# Designing a minibinder against TsaE

TsaE is a bacterial ATPase that helps build threonylcarbamoyladenosine, a modified nucleoside in tRNA.

Target sequence: MKKQTIITNSAQETIEFAKIFAGDLKPGLVLCLEGQLGSGKTTFVKGLAEGLGLKHPEQVKSPTFVLMHIYKAKTPLYHFDCYRLNSREELENIGFQDFVNDPHAISCVEWAEKAGDLIPEDARCIHFEILDATRRQIAIS

Starting binder, 65 residues: MREFVLEKYGGYMRVYEKDNPYSIVIFLPKYLTREQLFEAVKDEFDLDDEDAEELVERFFEVLRR

A model of the two together, with the target as the first chain:
């Protein structure tokens, strides 16, 4: 997974970038998605899921009350959203470490700072920034 | 007729569609109000109002076990 920074001009461009980007990912990788609400994080996850072979990528949605989605792509995608996380214990109770250490799946963690040291040290970060109404900056560290 | 599996999982309920290999699996907090739960399951599984209400009733039935 190489470092890069790109600018997308629409949600469709973000999806297409993420779909191609998924081809560079190895199972077992953990991605921390950083950025404000509306910065394209969930749109990016939709593209990842599609690139990993999810049959119905429309299933990818911003979780309002859901801590975790499992998308049954060819490479399983574990999608966590820690926005509403009240304590580290909530992650431990669902077996978070078992999911993020699964060598056969890829994990994406939104709002990962709330998970603290439960995030693996070798996790990679992707930063999303809103440039204007249609443009987003995606920086893969 | 869509059937769902609901399983207690710590402070969460794990929910997915039975016999659908492509179903998403979601983890919903046990503390949701009825209204929050209705909106969540309706949106997550693209359910109409009747099917969403049925799943909500199943959720509370499983919590009572």

The site centers on a target strand running from Leu67 to Tyr71, which pairs with the binder's third strand through backbone hydrogen bonds. Nearby lie target loop residues Lys55, Lys61, Phe65 and Val66, and helical residues Glu90 and Ile94.

All structures and binding outcomes here are computed, not measured. Each design mutates the working design, meaning the best so far, and is compared with it.

## I24F and Y31F

The binder bearing I24F and Y31F is predicted to underperform the starting design. Its loop residue Ile24 had rested against target Gln59 and Tyr71, while Tyr31 only grazed Asn86 and Glu90. The mutant cannot be placed reliably, so neither mutation can be singled out.

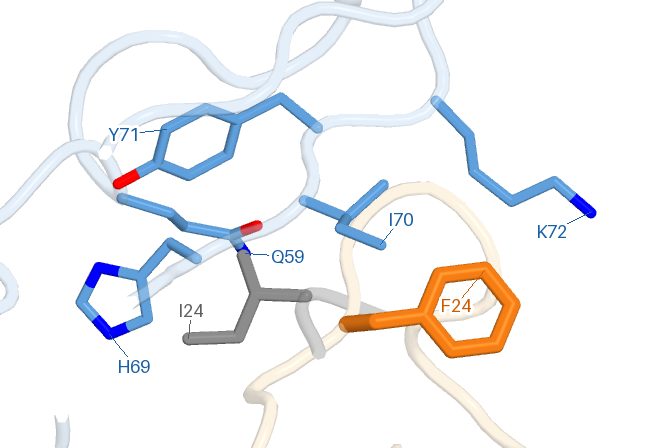
I24F near target Gln59 and Tyr71, with the old side chain gray, the new one orange and target residues blue. Here and below, any dashes link polar atoms that lie close in one sampled model; only those that persist from model to model count as bonds in the text.

## I26V

Honestly, the I26V mutant looks like a wash in the prediction. The smaller valine on the binder's third strand still reaches target Val66 and His69, though neighboring Phe27 loses its backbone bond to target Leu67. Ile26 stays.

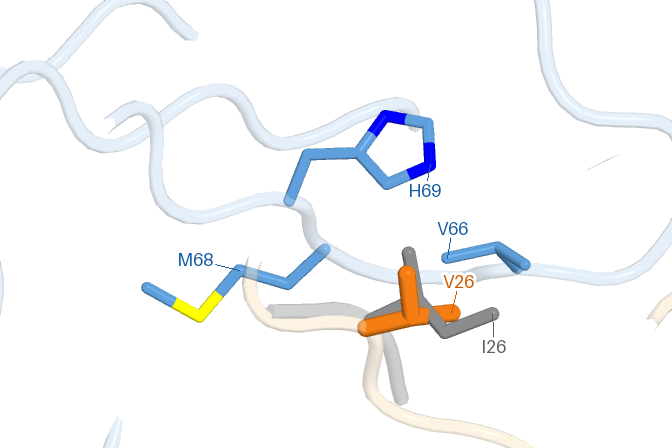
I26V beside target Val66, Met68 and His69.

## F27N

Where F27N is made, predicted affinity slips. Binder Phe27 had paired its backbone with the target strand and laid its ring against Met68, Ile70 and Ile94. With asparagine, no dependable pose emerges, probably because a small polar amide covers that greasy patch poorly.

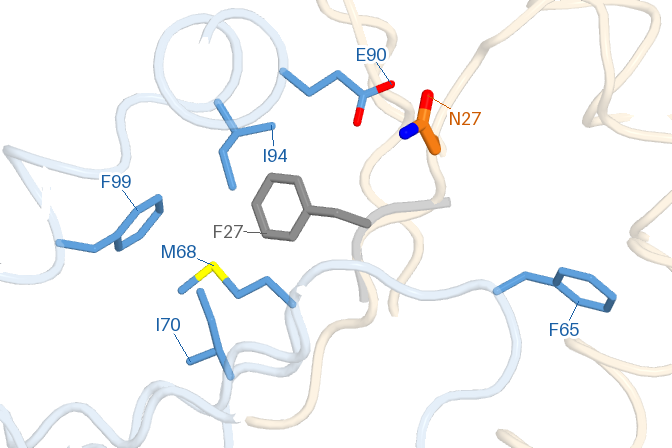
F27N, laid onto the earlier pose, near target Met68, Ile70 and Ile94.

## V25I and D43E

The model says V25I with D43E weakens the interface. Binder Val25 had paired with target Ile70, and Asp43, in the first helix, had made a backbone hydrogen bond to Lys61. Each mutation adds just one carbon, yet the binding mode becomes uncertain, and the contacts don't say why.

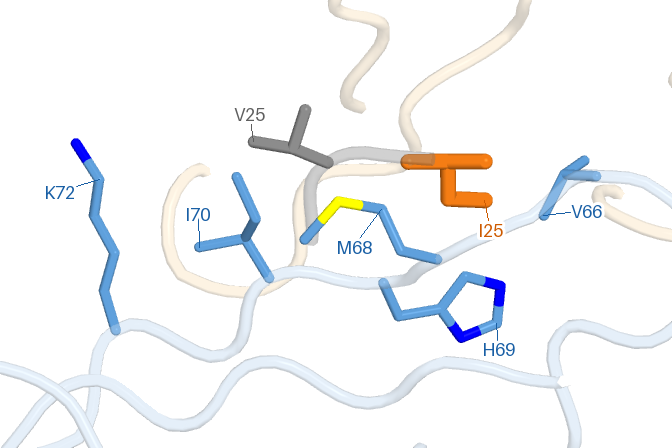
V25I near target Ile70 and Lys72.

## D43L

The binder bearing D43L is predicted to perform like the working design. Leucine keeps the backbone bond to target Lys61 and adds side-chain packing against it. A negative charge seems dispensable here, but the mutation is not kept.

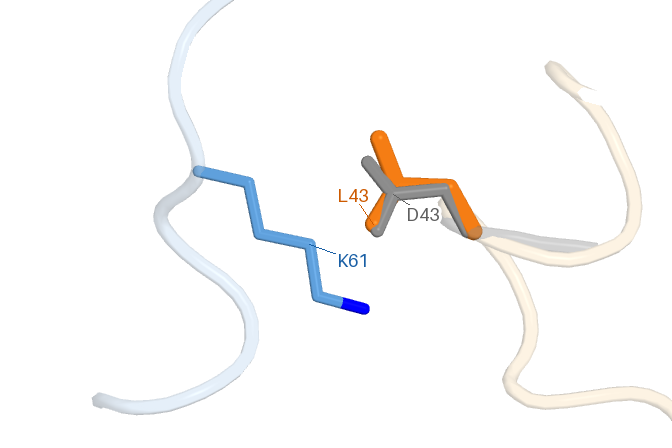
D43L beside target Lys61.

## Q36F

The Q36F mutant looks like a step backward in the model. Gln36, on the binder's first helix, had leaned against target Phe65. A second ring might seem a natural partner, but the mutant finds no trustworthy pose, perhaps because phenylalanine is too bulky here.

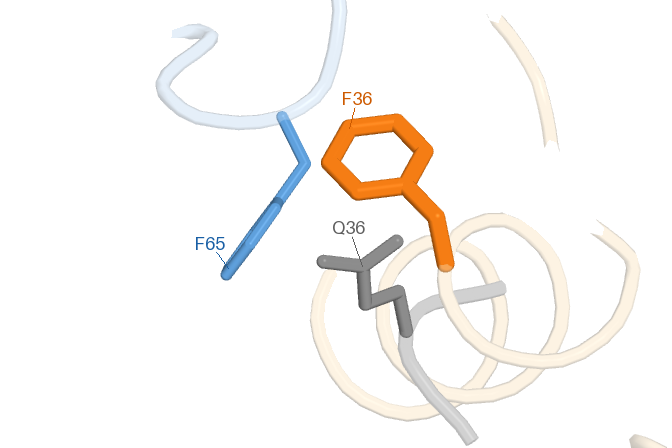
Q36F beside target Phe65.

## Y22D

With Y22D, predicted affinity climbs. The binder's loop tyrosine had simply rested against target Lys55. Aspartate forms a salt bridge with that lysine and retains the backbone bond to Gln59, so matching the charge is the likely benefit. This becomes the working design.

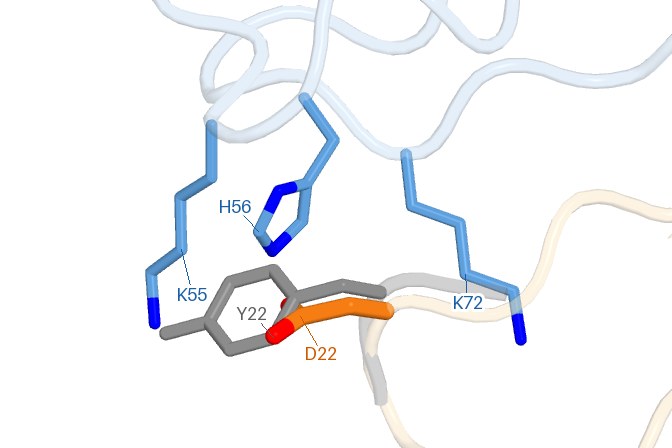
Y22D near target Lys55, His56 and Lys72.

## I24L, K30L and Q36E

The model says I24L, K30L and Q36E together strengthen the interface. Binder residue 24 keeps target Tyr71 and trades Gln59 for His69, so leucine now lies against two rings. Glu36 meets Phe65 as glutamine did, and residue 30 has no lasting target contact either way. All three carry forward and share the credit.

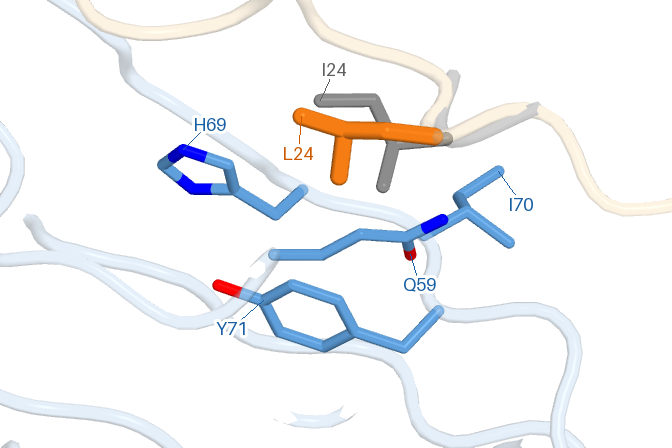
I24L among target Gln59, His69 and Tyr71.

## L24N and V25I

The binder bearing L24N and V25I is predicted to underperform the working design. Asn24 gives up target His69 for Gln59, while Ile25 keeps its pairing with Ile70 and also reaches Lys72. Losing leucine's nonpolar surface may be the cost, but V25I has now appeared in two unfavorable pairs.

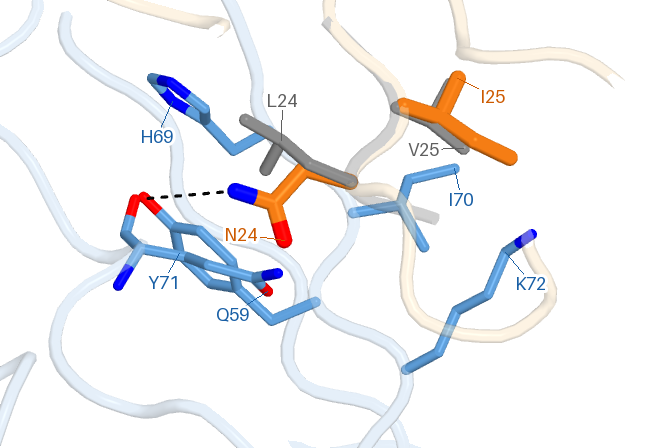
V25I and L24N near target Gln59, Ile70, Tyr71 and Lys72.

## D43H and D48T

Honestly, the D43H and D48T mutant looks like a predicted improvement. Binder His43 retains the backbone bond to target Lys61, nestles against Lys61 and Thr64, and hydrogen bonds to the Ser62 backbone. Residue 48 has no persistent target contact before or after. Histidine is the plausible contributor, though not tested alone, and both are kept.

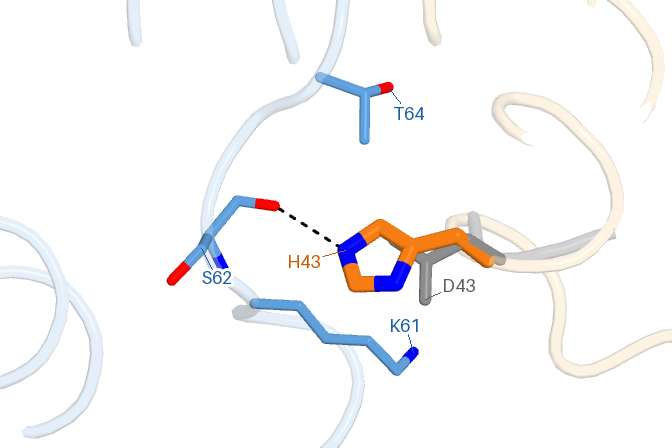
D43H beside target Lys61, Ser62 and Thr64.

## Y9V and F27Y

Where Y9V and F27Y are made, modelled affinity climbs. Val9, on the binder's first strand, touches target Ile94 as tyrosine did. Tyr27 preserves the strand pairing and the Met68 contact, while shifting from Ile70 to Ile94. These modest differences don't clearly explain the gain. Both join the working design.

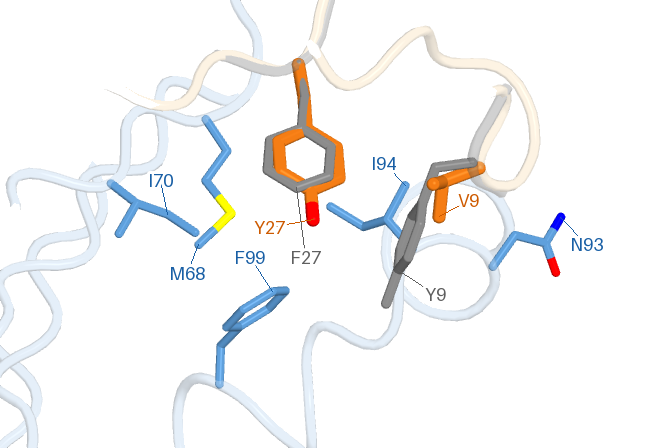
F27Y and Y9V around target Met68, Ile70 and Ile94.

## Y12S and L24A

The model says Y12S with L24A greatly weakens the interface. Tyr12, on the binder's second strand, had covered target Leu67, Glu90 and Ile94 and hydrogen bonded to Glu90. Serine only skims Leu67 and Ile94. Ala24 gains a backbone bond to Gln59 but loses His69, and binder Val9 leaves Ile94. Shrinking both side chains probably removes too much packing.

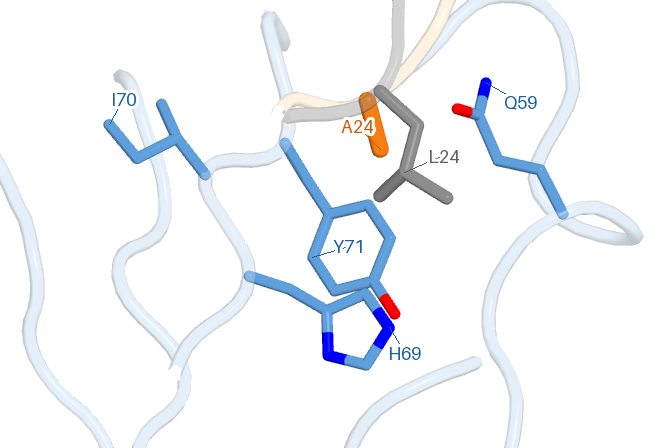
L24A near target Gln59, His69 and Tyr71.

## Y16E and A40T

The binder bearing Y16E and A40T is predicted to outperform the working design. Tyr16, on the second strand, had no stable target contact, whereas glutamate forms a salt bridge with target Lys72. Thr40, like alanine before it, only brushes the Phe65 loop. The new charge pair is the likelier cause, and both mutations are kept.

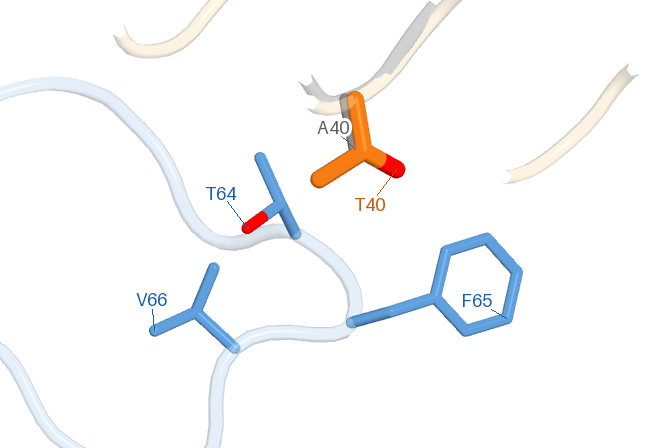
A40T near target Thr64, Phe65 and Val66.

## L24K, L32V and E44N

The L24K, L32V and E44N mutant looks like a step backward in the prediction. Binder Lys24 gains hydrogen bonds to target Gln59 and His69, and Val32 still meets Phe65. But the shorter Asn44 loses glutamate's hydrogen bond to His69 and its close fit against Val66 and His69. The new polar contacts apparently cannot offset the losses.

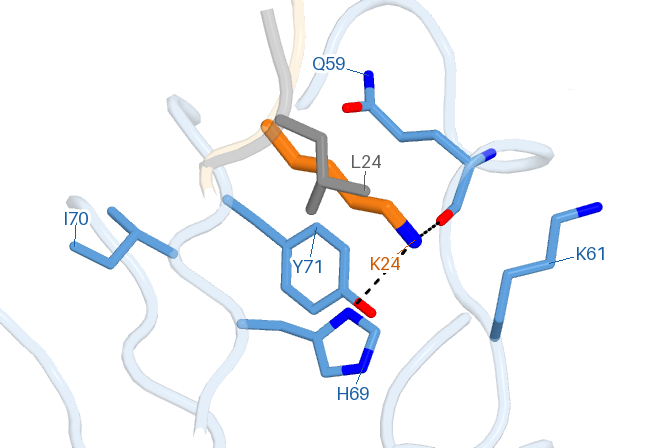
L24K among target Gln59, His69 and Tyr71.

## Y12G and L32F

With Y12G and L32F, predicted affinity falls sharply. Glycine abandons all of binder Tyr12's contacts. Phe32 scarcely reaches target Phe65, which leucine had fitted against, and binder Pro29 and Glu36 lose that ring too. Both designs removing Tyr12 fare much worse, suggesting an anchor, though neither isolates it.

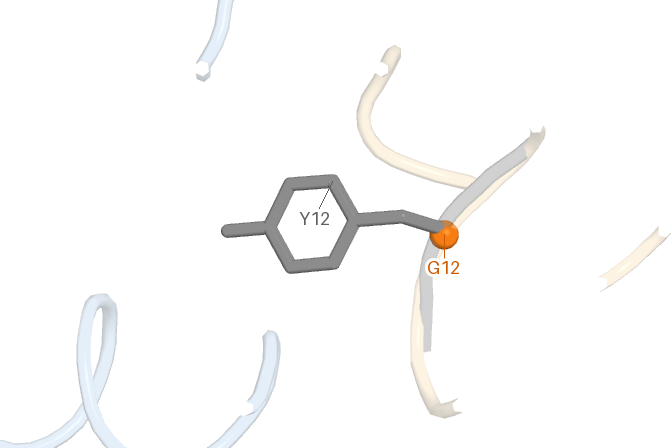
Y12G, with the old binder laid onto the new pose and no target residue close enough to draw.

## Y27F and Y31G

The model says Y27F with Y31G leaves the interface about as strong. Binder Phe27 keeps the strand pairing and target Met68 and Ile94, adding Phe99. Gly31 gives up only glancing contacts with Arg84 and Asn86. Either ring seems acceptable at 27, and the working design stands.

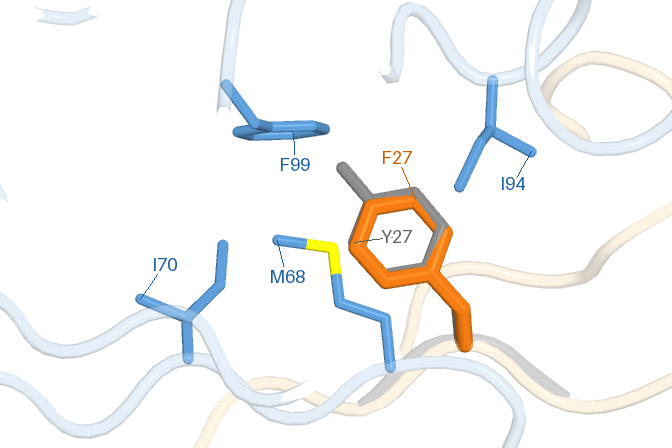
Y27F among target Met68, Ile94 and Phe99.

## P29D

The binder bearing P29D is predicted to underperform the working design. Pro29, on the third strand, had sat against target Phe65. Aspartate hardly touches it, and binder Leu28 loses Val66. A charged group is probably a poor substitute for proline's rigid, nonpolar ring.

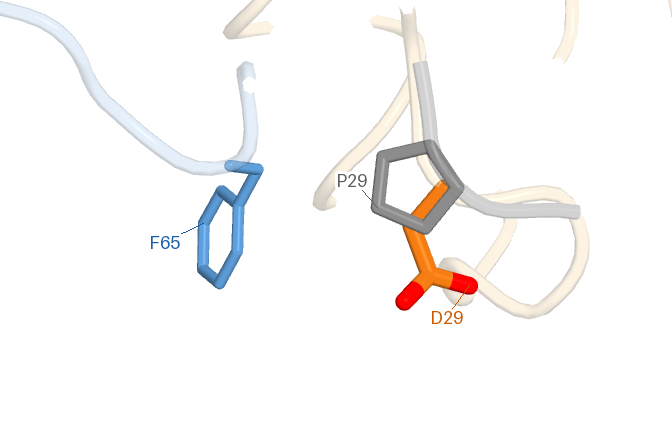
P29D beside target Phe65.

## H43Y and R65Q

Honestly, the H43Y and R65Q mutant looks like a wash in the model. Binder His43 by now contacts only target Lys61. Tyrosine adds Thr64 and a hydrogen bond to the Ser62 backbone, while the binder's terminal residue 65 stays unengaged. The extra contacts bring no evident gain, and neither mutation is kept.

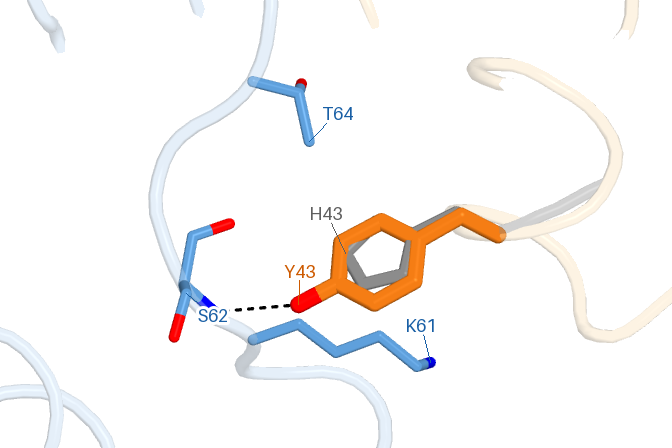
H43Y beside target Lys61, Ser62 and Thr64.

## Y27L and L32Q

Where Y27L and L32Q are made, predicted affinity slips. Binder Leu27 keeps the strand pairing and target Met68 but trades Ile94 for Phe99. Gln32 lets go of Phe65, and binder Tyr12 loses Leu67 and Glu90. Both hydrophobic patches are disturbed, so either mutation could be responsible.

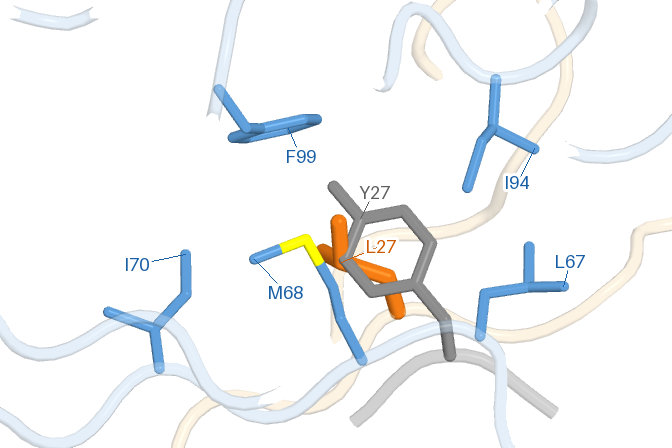
Y27L among target Met68, Ile94 and Phe99.

## What TsaE wants from a binder

The best design is the one completed by Y16E and A40T, which also carries Y9V, Y22D, I24L, F27Y, K30L, Q36E, D43H and D48T. It is predicted to bind far better than the start, with a confidently modelled interface.

Final sequence: MREFVLEKVGGYMRVEEKDNPDSLVIYLPLYLTREELFETVKHEFDLTDEDAEELVERFFEVLRR

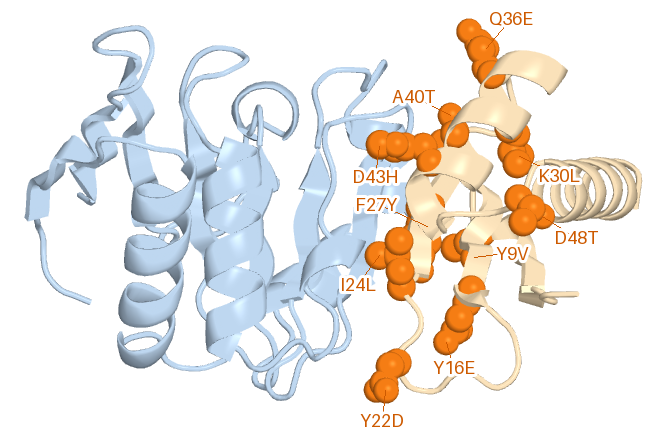
The final complex, with the target pale blue, the binder pale orange and side chains that differ from the start as orange spheres.

The predictions favor a paired strand with hydrophobic cover on both sides. Binder residues 25 and 27 bond to the backbone of target Leu67, Met68 and Ile70, with valine at 25 and an aromatic ring at 27. Binder Tyr12 spans target Leu67, Glu90 and Ile94, while Pro29 and Leu32 provide nonpolar contact with Phe65. Binder Leu24 and Glu44 suit target His69.

Around the edge, the predictions favor acidic side chains facing the target's lysines: Asp22 for Lys55, Glu16 for Lys72 and the original, untested Asp46 for Lys61. Binder positions 26 and 43 allow some variety.

On the same computed evidence, avoid asparagine at binder position 27, aspartate at 29 and phenylalanine at 36. Shrinking Tyr12 or Glu44, enlarging Val25 and replacing Leu24 or Leu32 also look unfavorable, although those mutations were only tried in combinations.